The target is a DUF309 domain-containing protein from a Deltaproteobacteria bacterium, possibly one domain of the full protein. Its site is largely helical, mixing aromatic and aliphatic side chains with polar and charged ones. The binder is an 86-residue miniprotein. All structures and changes in binding described here are computational predictions, not experimental observations.

Target sequence: MSAPLPLQASDVAARLPQWPLPAVRYIPGRSPHPKTLPPEPTPELPAASAWWDDARFLRGLDLFDAQYYWEAHEVWESLWLELPRAEAPARLIQGLIQGAAAVVKRQQGDRTASASLTRAALARLDEAASAAAGQPGGLNLPALRAAMVSFGAGEPVWPHSRGAAP

Starting binder sequence: MRRRATFRTRRGLLSGRGPAYRRARGVEAFSVPLEDYVEVLRELKAEPNGLTRDEALDVLDDHAELMDMPDEEYERRRRAVLEVYR

The two are predicted to dock like this:
């Protein structure tokens, strides 16, 4: 399990630059639990006209791309709980959550859970690709899917919304 | 096109819920081994306005669905909830 990269690998301007990344990534069992750190302010989330504009969806992508996988799953879960579970947006977000969780489990050394979550994430990304009408938030589903396959095969790949972190 | 009803700010799922419920939905649910899970539940139950049994089961059910939790693991965690709230 490798430590976070010294240089953040995002080539894209943050979708929500007004919402700074947390000071420290949380890796359960490896780093201080967020409860032991000073609380960070959370901006008031504005209402969105569509799920692809929801601040939690966009924040999760920014976190994911900066390798804050635990934090990405947390913010996406709060959105997922509000979505109709059988509909395509919830299924896509579930796949993103499962992908982030697969990385977290790998970082914890739980390869069995990581493999199971990777397979679940790929299934959800395949569903989304069949239903998708665009690239919400700049998400490149085919590239992310390929990165998840490489990650699942054990390659040193960090999944990113546009494929793999450089 | 009316997707906004499901995307309003801060949903009612957390409305009227205490800090213990919010923490139960957060950090510990998918990342912790069973013995740590039991300890977290006991702490959350013991807080003022602490986590109720039904809240703990609701959170577990949502996380089991979200993560495609294997049935055997779900049953072990469900038993742990029931033991904490005996």
């Amino acid at each position: 399990m490798s430590a976070p990269l010294p240089l953040q690998a995002s080539d894209v301007a943050a979708r929500l630059p007004q919402w700074p990344l947390p000071a420290v990534r949380y890796i359960p069992g490896r780093s201080p639990h967020p409860k032991t750190l000073p609380p960070e302010p959370t901006p008031e989330l504005p209402a969105a006209s569509a799920w692809w504009d929801d601040a939690r969806f966009l924040r999760g992508l920014d976190l994911f791309d900066a390798q804050y996988y635990w934090e990405a799953h947390e913010v996406w879960e709060s959105l997922w709980l509000e979505l109709p579970r059988a509909e395509a947006p919830a299924r896509l977000i579930q796949g993103l959550i499962q992908g982030a969780a697969a990385v977290v489990k790998r970082q914890q050394g739980d390869r069995t859970a990581s493999a199971s979550l990777t397979r679940a994430a790929l299934a959800r990304l395949d569903e989304a690709a069949s239903a998708a009408a665009g690239q919400p938030g700049g998400l490149n589903l085919p590239a992310l899917r390929a990165a998840m396959v490489s990650f699942g095969a054990g390659e040193p790949v960090w999944p990113h919304s546009r494929g793999a972190a450089p | 096109m009316r997707r906004r009803a499901t995307f309003r700010t801060r949903r009612g799922l957390l409305s009227g819920r205490g800090p213990a419920y919010r923490r139960a939905r957060g950090v510990e649910a998918f990342s912790v081994p069973l013995e740590d899970y039991v300890e977290v539940l006991r702490e959350l139950k013991a807080e003022p306005n602490g986590l109720t049994r039904d809240e703990a089961l609701d959170v577990l059910d949502d996380h089991a669905e979200l993560m495609d939790m294997p049935d055997e693991e779900y049953e072990r965690r469900r038993r742990a909830v029931l033991e904490v709230y005996r």

At the start, binder helix 3 lies across target E77, W80, L81, I97, A101 and L117, with target R85, Q94, Q98 and R124 among the polar residues around it. Mutations always refer to the binder. Each design is made from, and compared with, the best design so far, initially the starting binder.

Design 1, R4->H + V27->T + D68->Y, is a far poorer predicted binder and is dropped. It yields no reliable complex, so only the old contacts can be read. Loop residue R4 and helix 1 residue V27 have little or no contact, whereas D68, just after helix 3, hydrogen-bonds to target Q98 and forms a salt bridge with target R124. Removing that carboxylate is the likeliest cause.

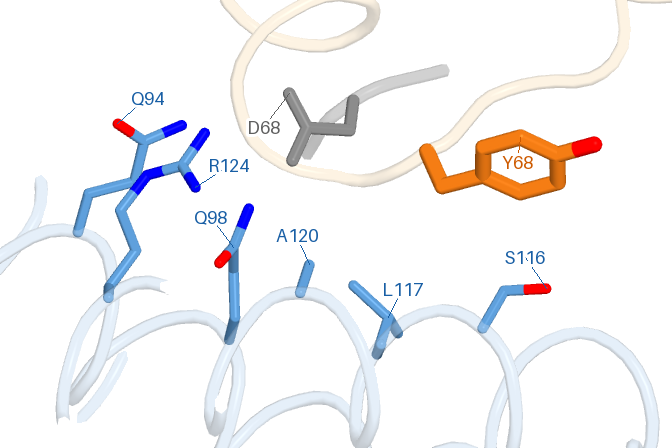
D68->Y near target Q98, A120 and R124, with the old side chain in gray, the new one in orange and target residues in blue. Throughout, dashed lines are the polar contacts of just the one model drawn; the discussion ignores those that don't recur across predictions.

With V27->P + S31->N + D68->I, design 2 underperforms severely in silico. The binder moves, and both P27 and loop residue N31 reach target W70. I68 still touches target A120 but cannot make aspartate's polar bonds, and the backbone hydrogen bond from binder L66 to target Q94 also disappears. The new contacts apparently do not offset these losses.

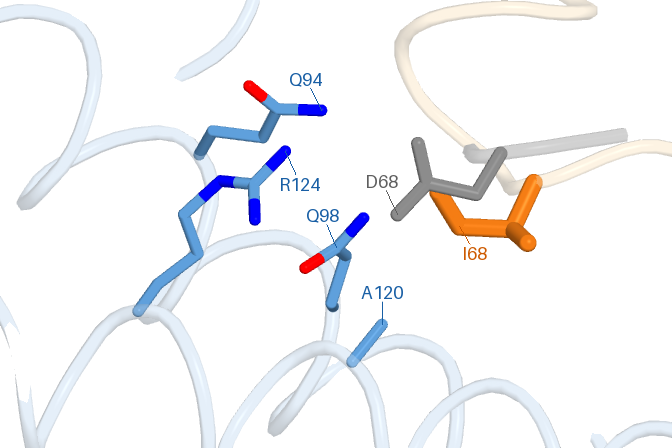
D68->I with target Q94, Q98, A120 and R124.

Design 3 carries R10->Q + V27->A + M67->L, and predicted binding is essentially unchanged. Loop position 10 stays peripheral, while a shifted binder brings A27 against target W70 and H73. In helix 3, the shorter L67 keeps methionine's contact with target L117 but not with A101. Gain and loss may cancel, and the starting binder is retained.

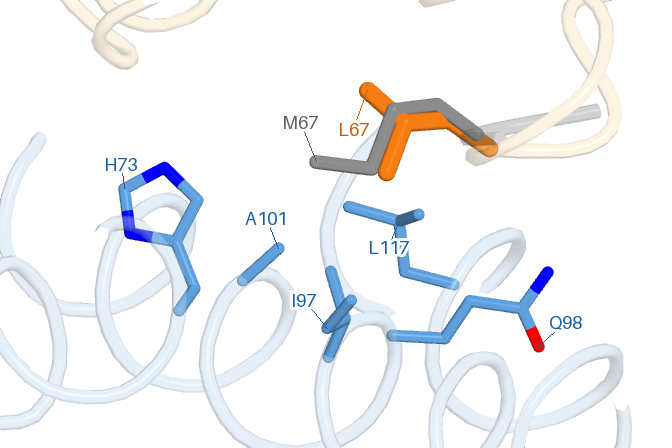
M67->L with target I97, A101 and L117.

For design 4, R10->F + F30->M + D62->E, predicted binding is reduced. F10 finds no partner, and loop residue M30 only grazes target K105, against which phenylalanine rested. In helix 3, E62 keeps the contact with target L81 but loses the salt bridge to R85. The binder shifts and its R25 pairs with target E77, seemingly too little compensation.

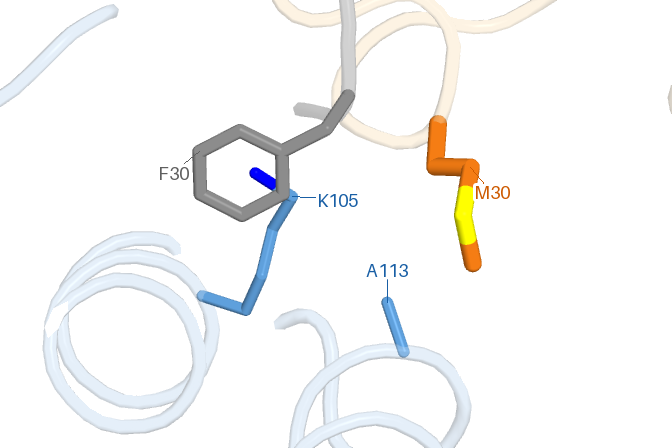
F30->M near target K105 and A113, with the old binder laid onto the new pose.

Design 5, F7->S + V27->Y + E28->A, performs about as well in silico as the starting binder and is not kept. Serine gives up the nonpolar contacts of loop residue F7 with target A50 and L83. As the binder repositions, Y27 meets target H33, A28 in helix 1 meets target W70 and H73, and binder E43 pairs with target K35. Contacts seem to be exchanged without net benefit.

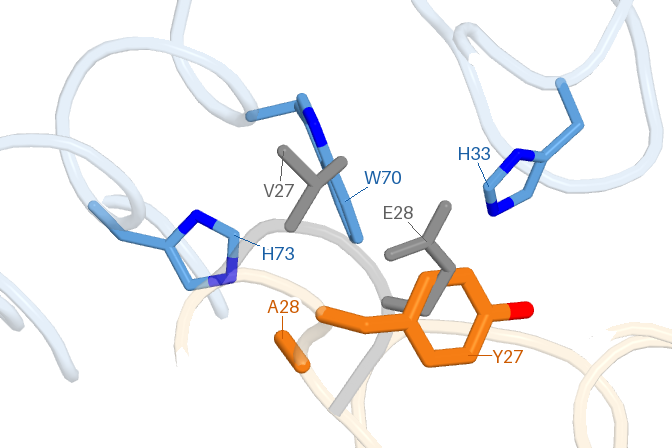
E28->A + V27->Y with target H33, W70 and H73, the old binder laid onto the new pose.

Design 6 introduces F7->Y + R11->F + F30->W + D62->E and leaves predicted binding much the same. Y7 lies against target D54 and L83, loop residue F11 stays free, and E62 keeps the salt bridge to target R85 but leaves L81. The large W30 ring spreads over target W70, H73, A101, V104 and K105. The contacts do not explain why this brings no gain, and the starting binder stays.

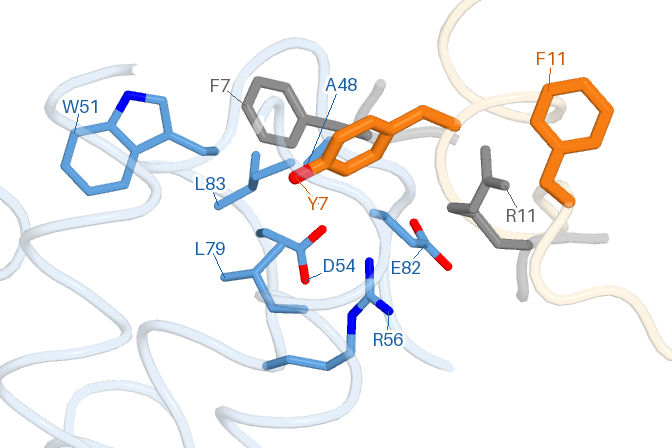
F7->Y + R11->F with target residues including D54, E82 and L83.

Design 7, R3->Y + F7->P + L66->W, is a poorer predicted binder. Neither new loop residue holds the target. In helix 3, L66 sits among target E77, W80, Q94 and I97, with backbone hydrogen bonds to Q94 and Q98. Tryptophan reaches further, to target H73 and A101, and hydrogen-bonds to E77, but the backbone bond to Q94 is lost and binder M67 leaves target L117. Its bulk may displace the helix.

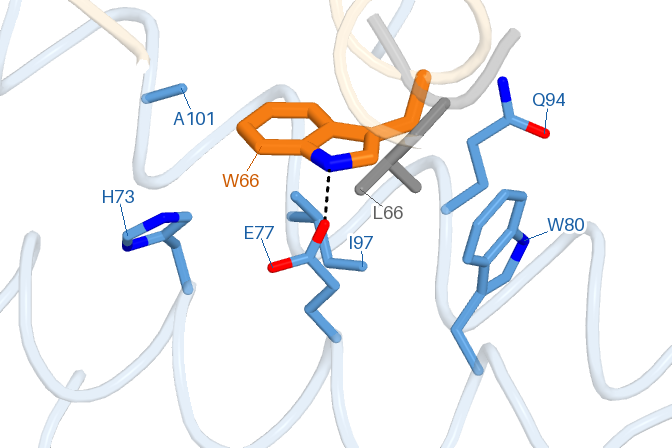
L66->W with target H73, E77, W80, Q94, I97 and A101.

With T6->Y + E28->L + D62->Y, design 8 outperforms the starting binder in silico and becomes the best design so far. Positions 6 and 28 make no lasting contact before or after, which points to position 62 without isolating it. Tyrosine trades the salt bridge with target R85 for a ring against W80 and L81 and a hydrogen bond to E77. It plausibly suits this spot, where a nonpolar surface adjoins a carboxylate. The binder also settles into a new position.

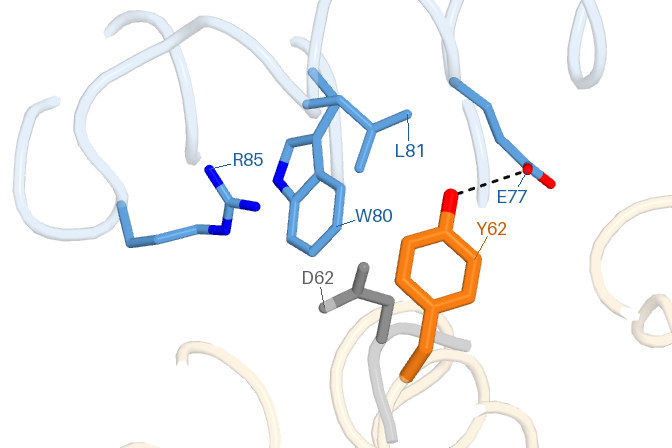
D62->Y with target E77, W80, L81 and R85.

Predicted binding is sharply reduced in design 9, E65->I + D68->R, and no dependable complex emerges. E65, in helix 3, rests against target W80 and pairs with R85, a salt bridge that isoleucine cannot form. R68 would put a positive charge beside target R124. Either mutation could be responsible.

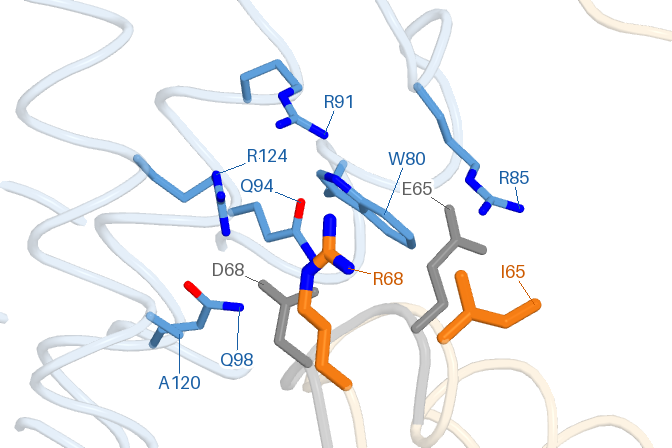
D68->R + E65->I with target residues including W80, R85, Q98 and R124.

Design 10, F7->R + L13->H + S31->R + L66->V, is a better predicted binder, and all its mutations are carried forward. Position 7 is already away from the target, and loop residue H13 touches target L81 as leucine did. The smaller V66 preserves the contacts with target E77, W80 and I97 and the backbone bonds. In a shifted complex, R31 hydrogen-bonds to target S116, replacing serine's backbone bond to target Q108. Arginine's longer reach may account for the gain.

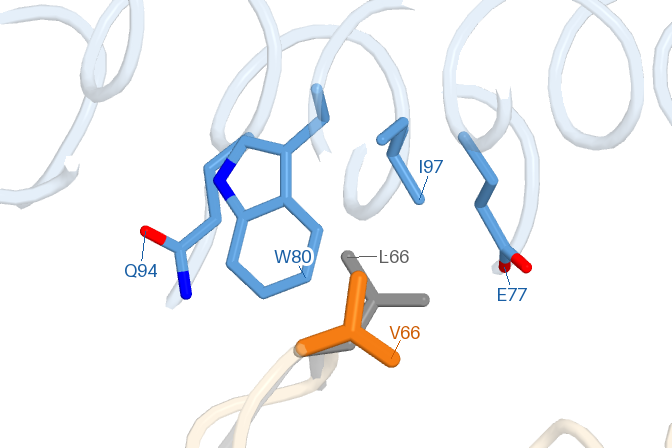
L66->V with target E77, W80, Q94 and I97.

Design 11 makes R23->Q + D68->I and is a much poorer predicted binder, with no well-defined placement on the target. Neutralizing R23 in helix 1 should, if anything, relieve repulsion from target K35. Suspicion therefore falls again on the loss of the D68 bonds to target Q98 and R124.

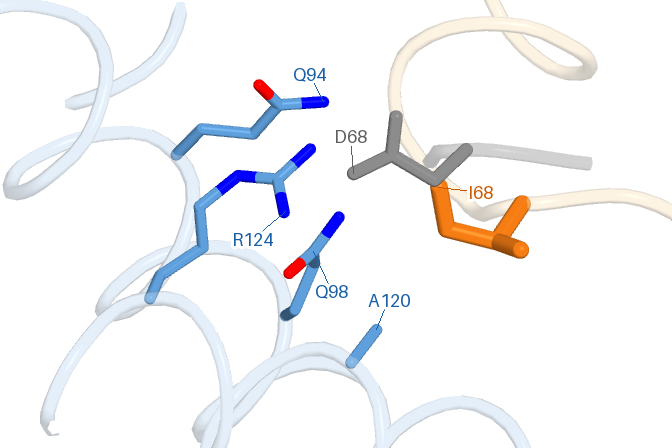
D68->I beside target Q94, Q98, A120 and R124.

In design 12, H13->A + V66->L, predicted binding is improved, making this the best design so far. A13 no longer reaches target L81, and the restored leucine has the same partners as valine. Elsewhere, binder R25 pairs with target E77 and binder R31 comes to lie against target L117. Leucine may fill the space better and favors helices more than valine does, but the effects of the two mutations cannot be separated.

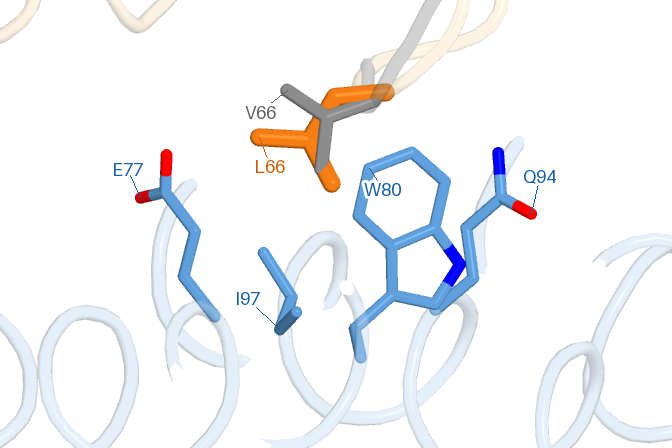
V66->L with target E77, W80, Q94 and I97.

Design 13, V32->A + E65->R + L66->Y, underperforms in silico. Loop position 32 loses only a marginal contact. R65 hydrogen-bonds to the backbone of target W80 and L83, but faces R85 with a like charge. Y66 extends to target H73 and L117, and as the binder moves, its F30 leaves target W70, H73 and A101, a patch it covers in design 12. Repulsion and crowding may both contribute.

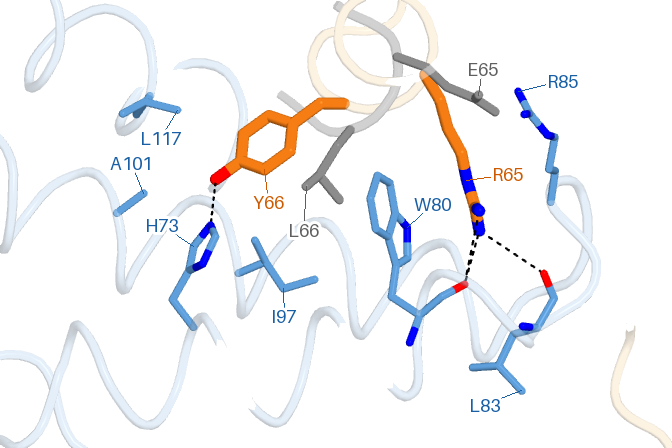
L66->Y + E65->R with target residues including H73, W80, R85 and L117.

Design 14 combines R25->L + F30->Y + E65->K + L66->K, and predicted binding is greatly reduced. The model cannot place the binder reliably. The mutations remove the acidic partner of target R85 and the helix 1 salt bridge to target E77, add a hydroxyl to the ring at position 30, and bring a charge next to target W80 and I97. No single cause can be assigned.

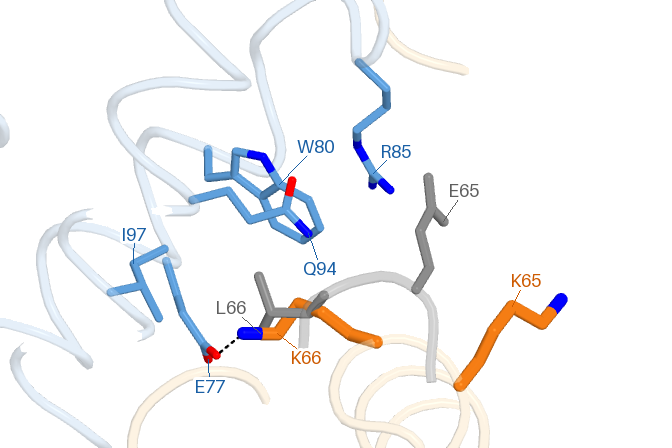
L66->K + E65->K with target E77, W80, R85, Q94 and I97.

With R25->K + F30->L, design 15 shows no clear change in predicted binding, so design 12 stays. K25 only brushes target E77, suggesting that this salt bridge is dispensable. L30 keeps phenylalanine's contacts with target W70, H73, A101 and V104, and its backbone bond to K105. An aromatic ring does not appear essential here.

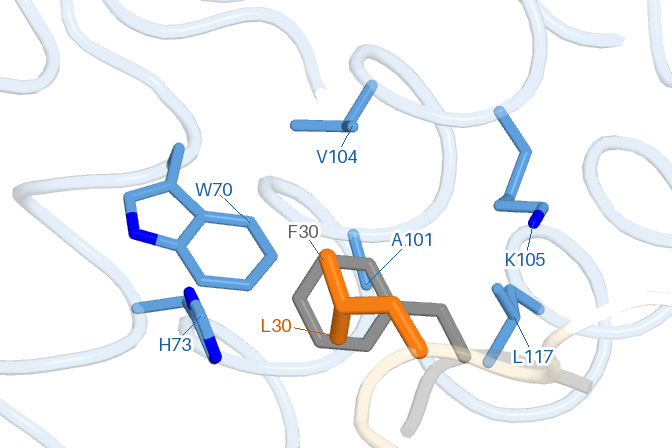
F30->L with target W70, H73, A101, V104, K105 and L117.

Design 16, R25->I + F30->M + R31->Y + Y62->F, underperforms by a wide margin in silico. The binder shifts, I25 cannot pair with target E77, M30 leaves its patch, and Y31 lies against target K105 instead of S116 and L117. F62 keeps target W80 and L81 but lacks the hydroxyl that bonded to E77, which binder H63 now engages. These losses probably add up.

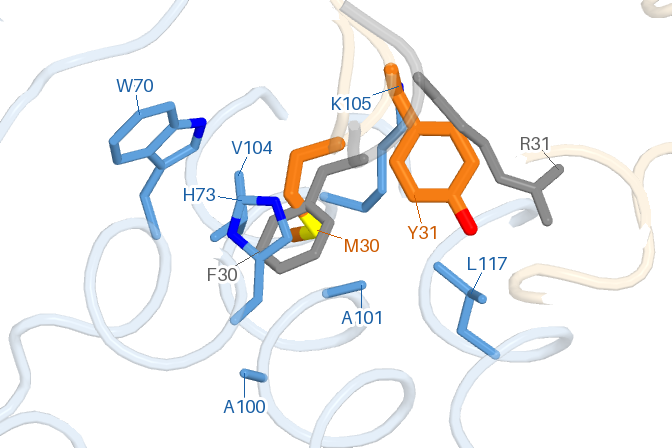
R31->Y + F30->M with target residues including W70, H73, K105 and L117, the old binder laid onto the new pose.

Design 17, R31->K + Y62->M, is a far poorer predicted binder. K31 keeps the positive charge but loses target S116 and L117, making a backbone bond to K105 instead. M62 retains target W80 but not E77 or L81. Charge alone at 31 and a nonpolar chain at 62 seem insufficient, although the two positions are again changed together.

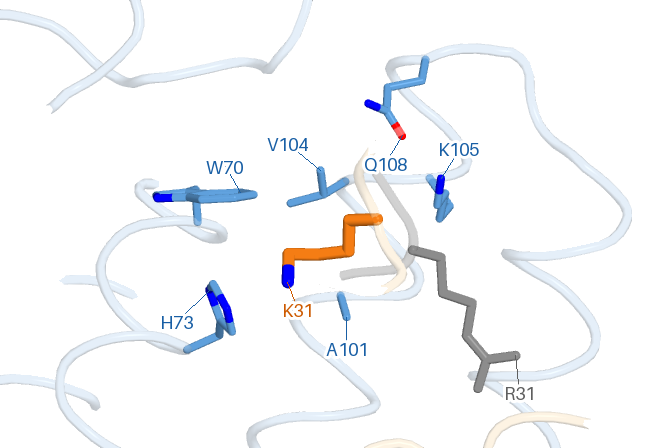
R31->K with target residues including V104, K105 and Q108, the old binder laid onto the new pose.

The best design overall is design 12, a far better predicted binder than the start, with a confidently modelled interface. Its net mutations are T6->Y + F7->R + L13->A + E28->L + S31->R + D62->Y.

Final binder sequence: MRRRAYRRTRRGALSGRGPAYRRARGVLAFRVPLEDYVEVLRELKAEPNGLTRDEALDVLDYHAELMDMPDEEYERRRRAVLEVYR

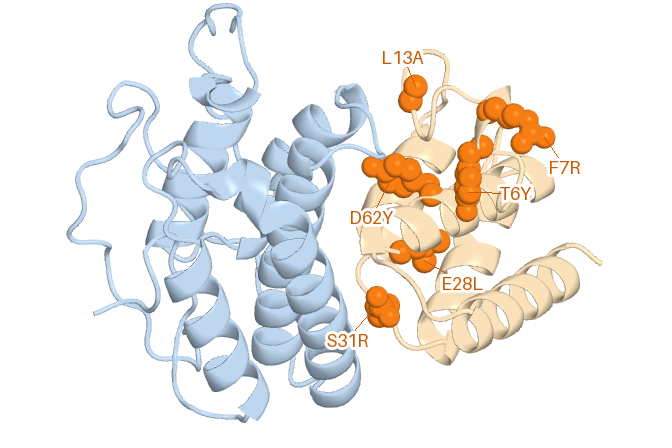
The whole final complex, with the target in pale blue, the binder in pale orange and side chains that differ from the start as orange spheres.

The predictions favor a binder whose helix 3 presents a nonpolar face flanked by acidic residues. They favor tyrosine at 62, covering target W80 and L81 while bonding to E77, and a medium-sized aliphatic residue at 66, against target W80 and I97 with backbone bonds to Q94 and Q98. Methionine or leucine at 67 covers target L117. Binder E65 pairs with target R85, and binder D68 with target R124 and Q98. In the loop after helix 1, the predictions favor phenylalanine or leucine at 30 for the target patch of W70, H73, A101 and V104, and arginine at 31 to reach target S116 and L117.

They disfavor neutral or positive residues at 65 and 68, large rings or lysine at 66, methionine at 30, and the joint replacement of R31 and Y62. Since every design changes several residues, these preferences are inferred from recurring patterns. Extra contacts seem to bring little when they disturb the seating of helix 3 or its salt bridges.